Mutating an antibody Fv against a Marinilactibacillus DUF3006 protein

An arginine, placing a positive charge directly after two isoleucines and a valine on one strand, marked the site studied here on a DUF3006 domain-containing protein from Marinilactibacillus. The binder was an antibody Fv. All structures and outcomes were computed rather than measured, with each mutation judged by how a prediction model rated the interface.

Target sequence, possibly one domain of the protein: MKVVFESLENNLAKLVPDSKSDEIIVRKEMLPKGCKIGDVLEIEQSDKDAEVSVKILRSETKKRFQANKEKRQRLLKRKH

Starting antibody sequences: VH: QVQLQQSDAELVKPGASVKISCKASGYNTIYMDFHWVKQKPEQGLEWIGYIYLYNGNTKYNEKFKGKATLTADKSSSTAYMQLNSLTSEDSAVYFCKMDPTAYWGQGTTLTVSS VL: DIVMTQSQKFMSTSLGNRVSVTCKASQNIGDELAWFQQKPGQSPKTLIYSATSRFSGVPDRFTGSGSGTDFTLTINNVQSEDLAEYFCQQDYSLPLTFGGGTKLEIK

This is the structural model for those sequences.
């Protein structure tokens, strides 16, 4: 799904779909490194591993950190 | 402008179960974690667990395993918490919140009375 | 579990003063701390995230500082609407834990 990175507020990114679908809120950490407001992004969903990734639509395709997964993993790893 | 709307207050008898809802509106929030928090009058806040709306994955505070069950309906952007085998110790206000640090629902008061 | 300690349970001040609410973590949590305000009969509201960042709509008289184990919420120019209870929360590790709260009274 193609979206535009519209704004960042409270460490939450607002992504606007090409369609008339609802605007999407994600954590900033879910966005690829070097992402800027105004960039066109692609949200890739995998039903098999239940994971989501976001990439910048510029040139070569590249996997990035999945911010929600990474945050949960940090929390789980730091259990005491 | 995310808004979290929780279901209405509940008055129930000991031993019953209750299911509290938390509906997100304003934005598509399916890629966010939804947390549940307990607050008793004049007492602190306790974290119950979270659910990741996109895939339904959960984590629980060990204290609440067996007491609380978290579910979600991502098509309606709604998280649910079921509380089982209710006792007077479960009387509290229960909050949902999106993300560990962002938005809070208005709270749902649960009263368990003899 | 990470214990969050707010050593002051009650604080009293006058309009226009500056107050500081402290929160101590039982281990290093970096900057992964939030501050919440809860007025009587209301749900908590987020004031500060990531130790120092103001949530949108929060007046700049609220300032978060600290990192590691010692954190401070400073309220400058205290207003009557600041009558509330203030909680810290760590989001460094599960289970998420909260400070015991500090009730601010305005005399």
């Amino acid at each position: 799904m193609k979206v535009v990175f519209e704004s960042l507020e409270n460490n939450l990114a607002k992504l606007v779909p090409d369609s008339k679908s609802d605007e999407i809120i994600v954590r900033k950490e879910m966005l690829p490194k070097g992402c800027k407001i105004g960039d066109v992004l692609e949200i890739e969903q995998s039903d098999k591993d239940a994971e989501v990734s976001v990439k910048i639509l510029r040139s070569e395709t590249k996997k990035r950190f999945q911010a929600n997964k990474e945050k949960r993993q940090r929390l789980l790893k730091r259990k005491h | 402008q995310v808004q979290l709307q929780q279901s209405d207050a509940e008055l129930v008898k000991p031993g019953a179960s209750v299911k509290i809802s938390c509906k997100a509106s304003g934005y598509n929030t399916i890629y966010m974690d939804f947390h549940w928090v307990k607050q008793k009058p004049e007492q602190g806040l306790e974290w119950i667990g979270y659910i990741y709306l996109y895939n339904g994955n959960t984590k629980y505070n060990e204290k609440f395993k067996g007491k609380a069950t978290l579910t979600a309906d991502k098509s309606s952007s709604t998280a649910y918490m079921q509380l089982n085998s209710l006792t007077s110790e479960d009387s509290a206000v229960y909050f949902c919140k999106m993300d560990p640090t962002a938005y809070w629902g208005q709270g749902t008061t649960l009263t368990v009375s003899s | 579990d990470i214990v969050m300690t707010q050593s002051q349970k009650f604080m009293s001040t006058s309009l226009g003063n500056r107050v500081s609410v402290t929160c101590k973590a039982s281990q290093n949590i970096g900057d992964e701390l939030a501050w919440f305000q809860q007025k009587p009969g209301q749900s908590p509201k987020t004031l500060i995230y990531s130790a120092t960042s103001r949530f949108s709509g929060v007046p700049d008289r609220f300032t978060g500082s600290g990192s590691g184990t010692d954190f401070t919420l400073t309220i400058n120019n205290v207003q009557s609407e600041d009558l509330a209870e203030y909680f810290c929360q760590q989001d460094y590790s599960l289970p998420l834990t909260f400070g015991g709260g500090t009730k601010l009274e305005i005399k």

Heavy-chain residues carry the prefix H:, light-chain residues L:, and target residues no prefix. Numbering runs sequentially along each chain, not by an antibody scheme. In the starting model, CDR-H1 lay along the target from Glu23 to Arg27, CDR-H2 reached Gln45, Ala50 and Val52, CDR-H3 met Arg27 and Leu12, and the light chain covered Glu9 to Asn11.

The first candidate carried H:Tyr54Thr in CDR-H2, where the tyrosine packed against Gln45, Ala50 and Val52. It ranked lower than the starting design and was dropped. Threonine only grazed the same residues, probably because it was too short to cover the surface that the ring had covered.

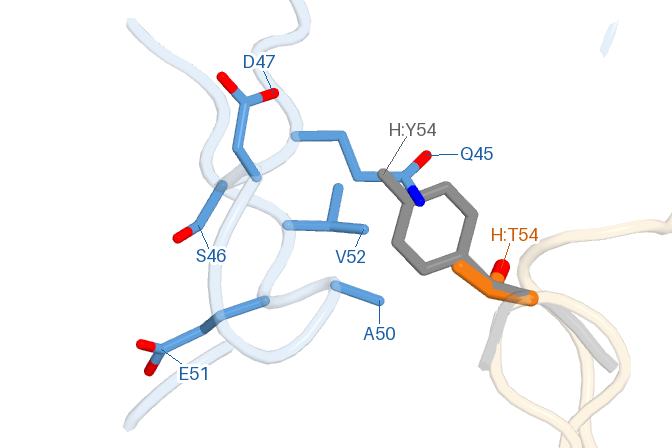
H:Tyr54Thr near Gln45, Ala50 and Val52, with the old side chain gray, the new one orange and target residues blue. These views use one predicted model apiece and draw its polar contacts as dashes; the discussion ignores those that don't recur across predictions.

H:Tyr54Phe removed just the hydroxyl from that same tyrosine. This mutation was predicted to improve binding and gave the best design so far. Phenylalanine kept the packing on Gln45, Ala50 and Val52. The ring thus appeared to be the useful part, while a polar tip may have been a burden beside the nonpolar alanine and valine.

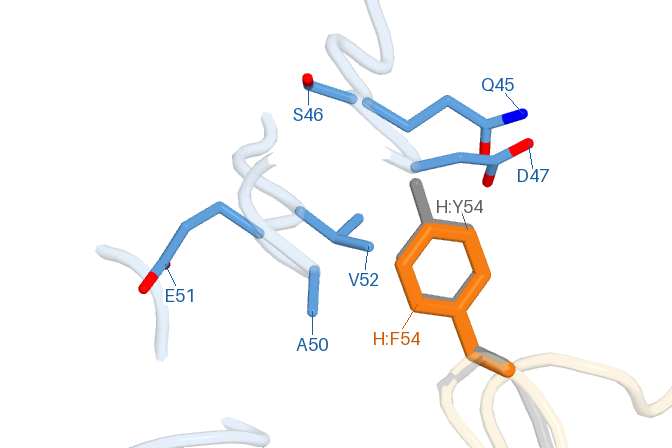
H:Tyr54Phe beside Gln45, Ala50 and Val52.

Next door, H:Asn55Ser replaced an asparagine that had hydrogen-bonded to the Ala50 backbone at the start but now only brushed that residue. The candidate ranked higher, and the serine was carried forward with H:Phe54. Its contact with Ala50 was just as faint, so no new interaction explained the gain; a smaller residue may simply have suited the loop.

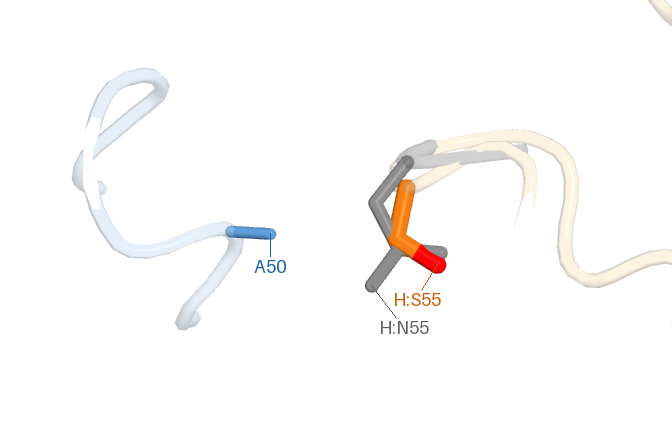
H:Asn55Ser beside Ala50.

In CDR-H1, H:Met32Pro changed a residue that rested on Ile25, Val26 and Arg27. Predicted binding was severely impaired, and the methionine stayed. The model could not place this antibody with confidence. Proline lacks methionine's flexible hydrophobic reach and also constrains the backbone, and either difference could have disturbed the fit along the strand.

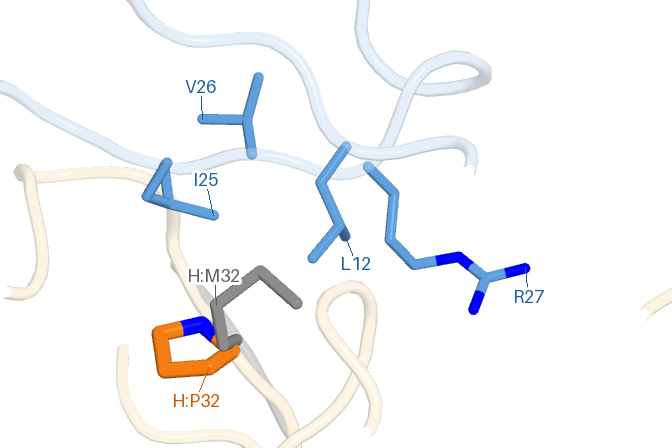
H:Met32Pro overlaid on the earlier pose, with Leu12, Ile25, Val26 and Arg27.

H:Tyr52Glu put an acid into CDR-H2 in place of a tyrosine that scarcely reached Val52 of the target. It ranked far lower and was discarded. No reliable pose emerged. The loss of so faint a contact did not explain this, which suggested that the tyrosine had another role, perhaps in supporting the neighboring loops.

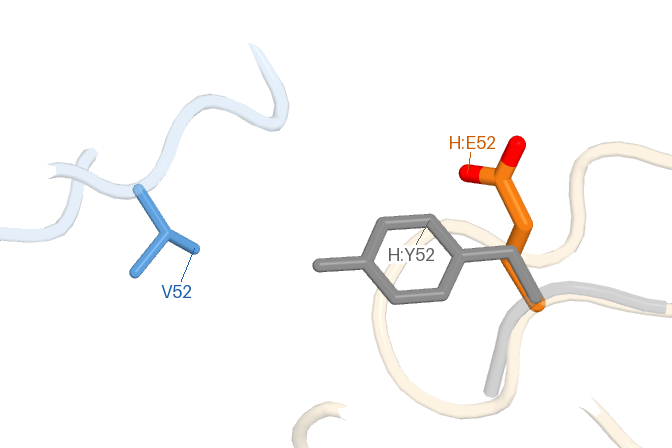
H:Tyr52Glu overlaid on the earlier pose, near the target's Val52.

H:Ser55Thr added a methyl group to the serine at the fringe of Ala50. The mutation was predicted to impair binding, so serine was retained. Threonine actually packed on Ala50, showing that more contact need not mean a higher rank. Since serine outranked both asparagine and threonine, the position seemed to prefer a small, unbranched side chain.

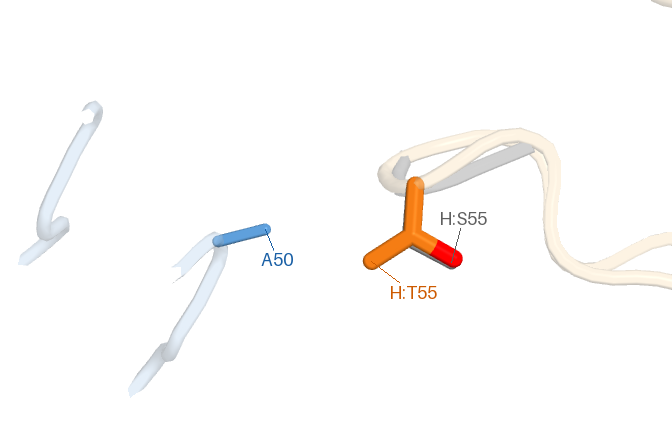
H:Ser55Thr beside Ala50, with the old binder overlaid on the new pose.

With H:Tyr52Arg, the tyrosine that grazed the target's Val52 became a long, basic residue. The ranking was essentially unchanged, and the best design so far stood. Arginine made no lasting target contact. Elsewhere, H:Thr29 and H:Met98 gained packing on Ile25, while H:Phe54 lost a contact with Glu51. Arginine's length and flat guanidinium group may have substituted for the ring's bulk.

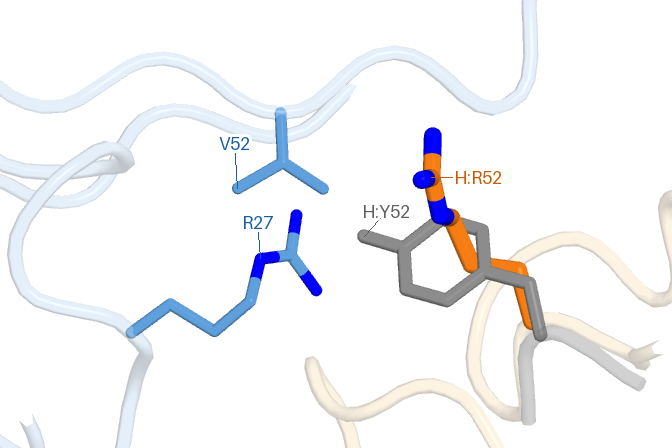
H:Tyr52Arg with the target's Arg27 and Val52.

H:Tyr27His altered a CDR-H1 ring that lay against Lys14, Glu23 and Ile25. The candidate fell far down the ranking and was rejected. Its placement on the target was uncertain. A smaller, more polar ring would probably cover less of the isoleucine and of the nonpolar stems of the lysine and glutamate.

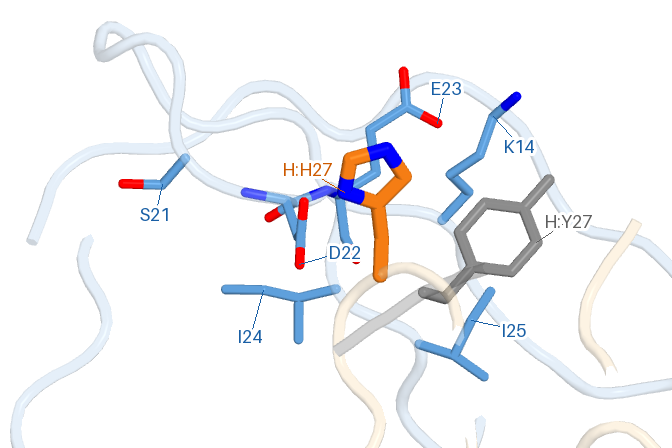
H:Tyr27His overlaid on the earlier pose, near Lys14, Glu23 and Ile25.

H:Tyr31Asn replaced a tyrosine that packed on Ile24, Val26, Met30, Ile43 and Val52 and hydrogen-bonded to Gln45. A large loss of binding was predicted, and the tyrosine was kept. The antibody took a different pose, with the asparagine hydrogen-bonding to the Arg64 backbone, packing on Phe65 and Asn68, and bonding to Asn68 through its own backbone. A short amide presumably could not fill the hydrophobic patch that had helped anchor the original pose.

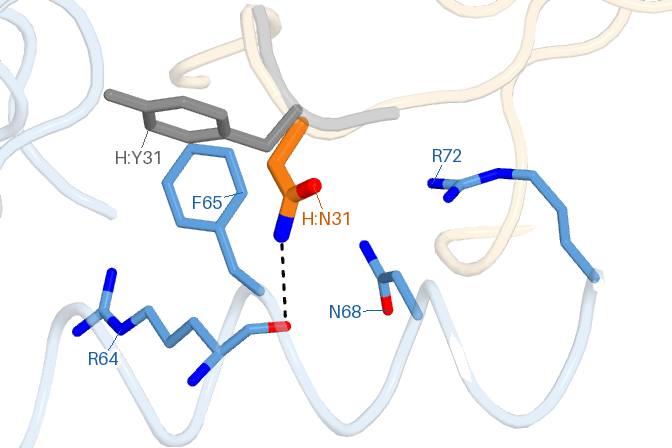
H:Tyr31Asn with Arg64, Phe65 and Asn68, the old binder overlaid on the new pose.

H:Asn28Ile changed a residue that packed on Ile24 and formed backbone-to-backbone hydrogen bonds with Glu23 and Ile25. This candidate ranked far lower and was set aside. It yielded no dependable pose. Although those bonds did not use the side chain, they required a particular loop shape, which asparagine may have permitted more readily than isoleucine.

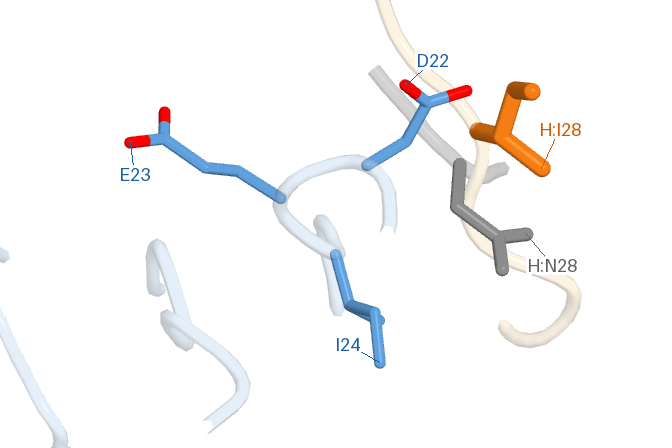
H:Asn28Ile overlaid on the earlier pose, with Asp22, Glu23 and Ile24.

H:Asn28Phe placed an aromatic ring at the same backbone-pairing position beside Ile24. It was predicted to impair binding greatly, leaving asparagine in place. Again the complex could not be modelled confidently. Both replacements were bulkier and nonpolar, so either crowding or the loss of the amide may have upset the pairing with the strand.

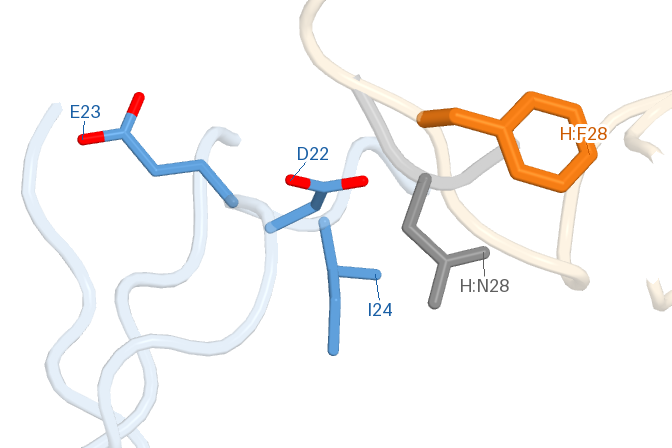
H:Asn28Phe overlaid on the earlier pose, with Asp22, Glu23 and Ile24.

H:Tyr52Gln tried a neutral amide in place of the tyrosine on the edge of the target's Val52. The result ranked far below the best design so far and was not kept. No convincing pose was found. Because glutamine fared like glutamate, negative charge alone was unlikely to explain the earlier result.

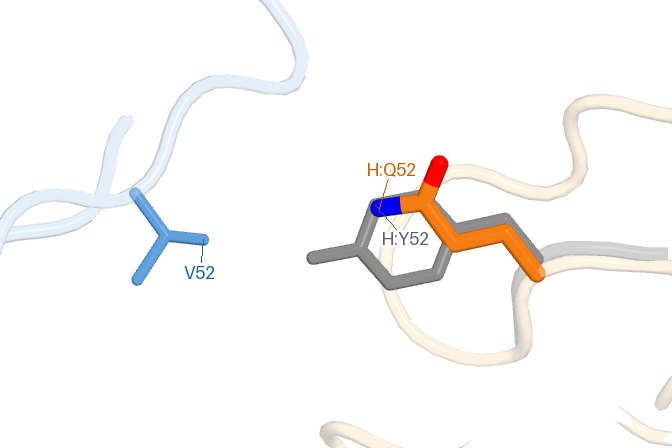
H:Tyr52Gln overlaid on the earlier pose, near the target's Val52.

H:Tyr52Ser shrank the same lightly touching tyrosine to a small hydroxyl-bearing residue. Predicted binding dropped sharply, and this mutation was also discarded. The pose was unresolved. Of the residues tried here, only tyrosine and arginine sustained the modelled complex, suggesting a need for a large side chain with a flat end, though the target contacts did not show why.

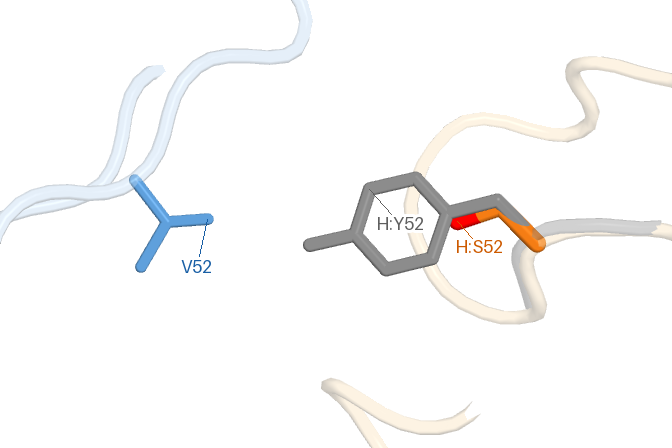
H:Tyr52Ser overlaid on the earlier pose, near the target's Val52.

In CDR-H3, H:Asp99Ser removed a carboxylate from a residue that packed against Arg27 and formed a salt bridge with it. The candidate ranked much lower, so aspartate remained. Serine had no steady contact with the target, and the pose shifted. The charge pair had probably helped fix the antibody's position, which a short neutral residue could not do.

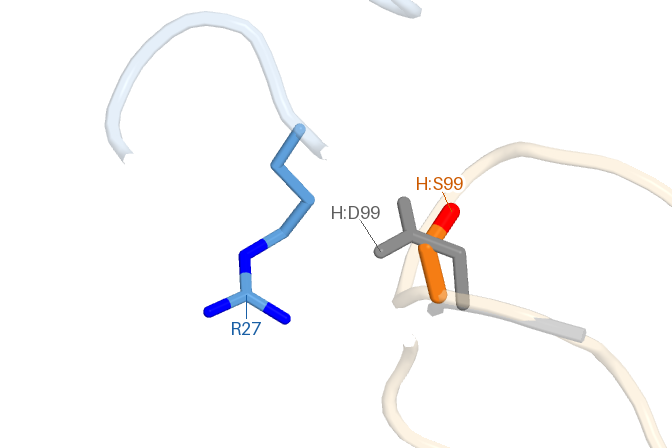
H:Asp99Ser near Arg27.

On the light chain, L:Tyr49Thr changed a framework residue that lay on Asn10 and Asn11. It was predicted to impair binding substantially and was dropped. Threonine lost steady touch with the target, and L:Ser56 lost a hydrogen bond to Asn10. New packing of H:Met32 on Leu12 and a salt bridge from H:Asp33 to Arg27 did not compensate. The ring likely provided a platform for the target's asparagine loop.

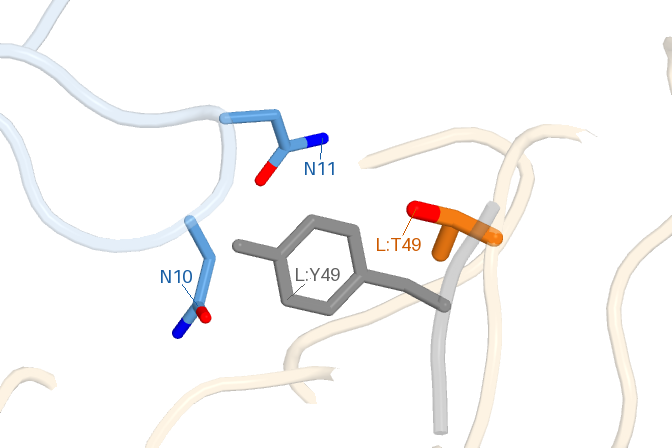
L:Tyr49Thr near Asn10 and Asn11.

L:Phe55Trp enlarged a CDR-L2 ring that packed on Asn10. It ranked lower, and phenylalanine was retained. Tryptophan still packed on Asn10, so the contacts offered no clear explanation; the larger ring may have fitted less comfortably.

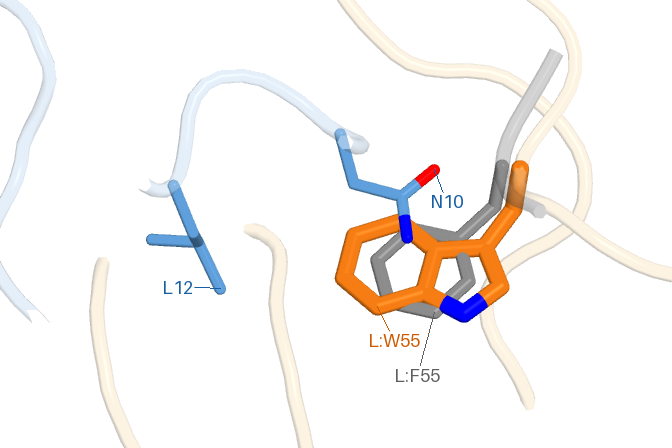
L:Phe55Trp with Asn10 and Leu12.

H:Ala102Leu lengthened a CDR-H3 side chain that only just reached Leu12. The mutation was predicted to improve binding and was kept. Leucine packed on both Asn10 and Leu12, plausibly filling space that alanine had left open. H:Thr29 also gained packing on Ile25, H:Met32 on Leu12, and H:Asp33 formed a salt bridge with Arg72. Meanwhile, packing was lost between H:Tyr31 and Ile43, H:Asp99 and Arg27, and L:Tyr49 and Asn11, so the benefit may have involved a wider resettling of the interface.

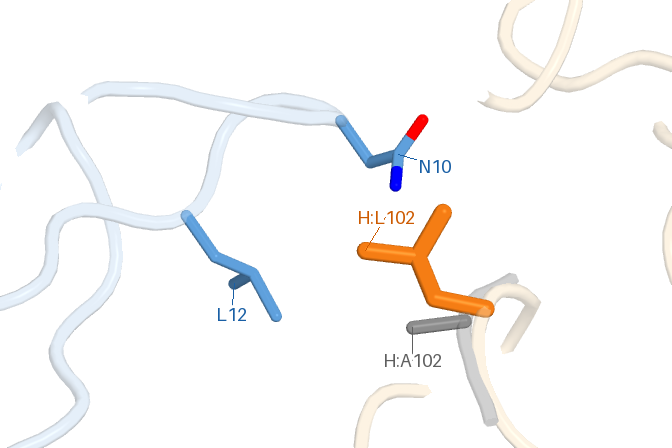
H:Ala102Leu with Asn10 and Leu12, the old binder overlaid on the new pose.

The best design overall combined H:Tyr54Phe, H:Asn55Ser and H:Ala102Leu. It ranked far higher than the starting design, although its predicted interface was only moderately confident.

Final antibody sequences: VH: QVQLQQSDAELVKPGASVKISCKASGYNTIYMDFHWVKQKPEQGLEWIGYIYLFSGNTKYNEKFKGKATLTADKSSSTAYMQLNSLTSEDSAVYFCKMDPTLYWGQGTTLTVSS VL: DIVMTQSQKFMSTSLGNRVSVTCKASQNIGDELAWFQQKPGQSPKTLIYSATSRFSGVPDRFTGSGSGTDFTLTINNVQSEDLAEYFCQQDYSLPLTFGGGTKLEIK

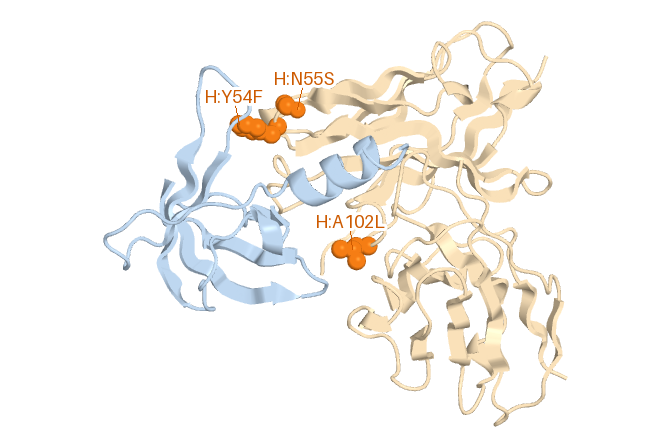
The final complex, with the target pale blue, the binder pale orange and the side chains that differ from the start as orange spheres.

The final model also engaged the target's helical region and the loop beyond it. Besides the H:Asp33 salt bridge, H:Tyr50 and H:Tyr52 packed on Arg72. L:Glu32 paired with Lys71, Arg74 and Arg78, L:Asp91 paired with Lys71, and L:Leu94 and H:Lys59 rested on Leu75 and Leu76, respectively. Acidic residues would suit this basic surface, but no candidate tested those pairings directly.

For this target, the predictions favored a CDR-H1 fitted closely along the Ile24 to Arg27 strand, with H:Tyr27 over Ile25, H:Asn28 pairing with the backbone, H:Tyr31 in the hydrophobic patch and H:Met32 along the strand. They favored an acid, H:Asp99, opposite Arg27. In CDR-H2, they preferred a large tyrosine or arginine at H:52, a nonpolar ring at H:54 and a small serine at H:55. Around Asn10 and Leu12, they favored leucine at H:102 together with the rings of L:Tyr49 and L:Phe55. They weighed against shrinking the contacting aromatics, neutralizing H:Asp99, placing proline at H:32 or bulky hydrophobes at H:28, and enlarging H:Ser55 or L:Phe55.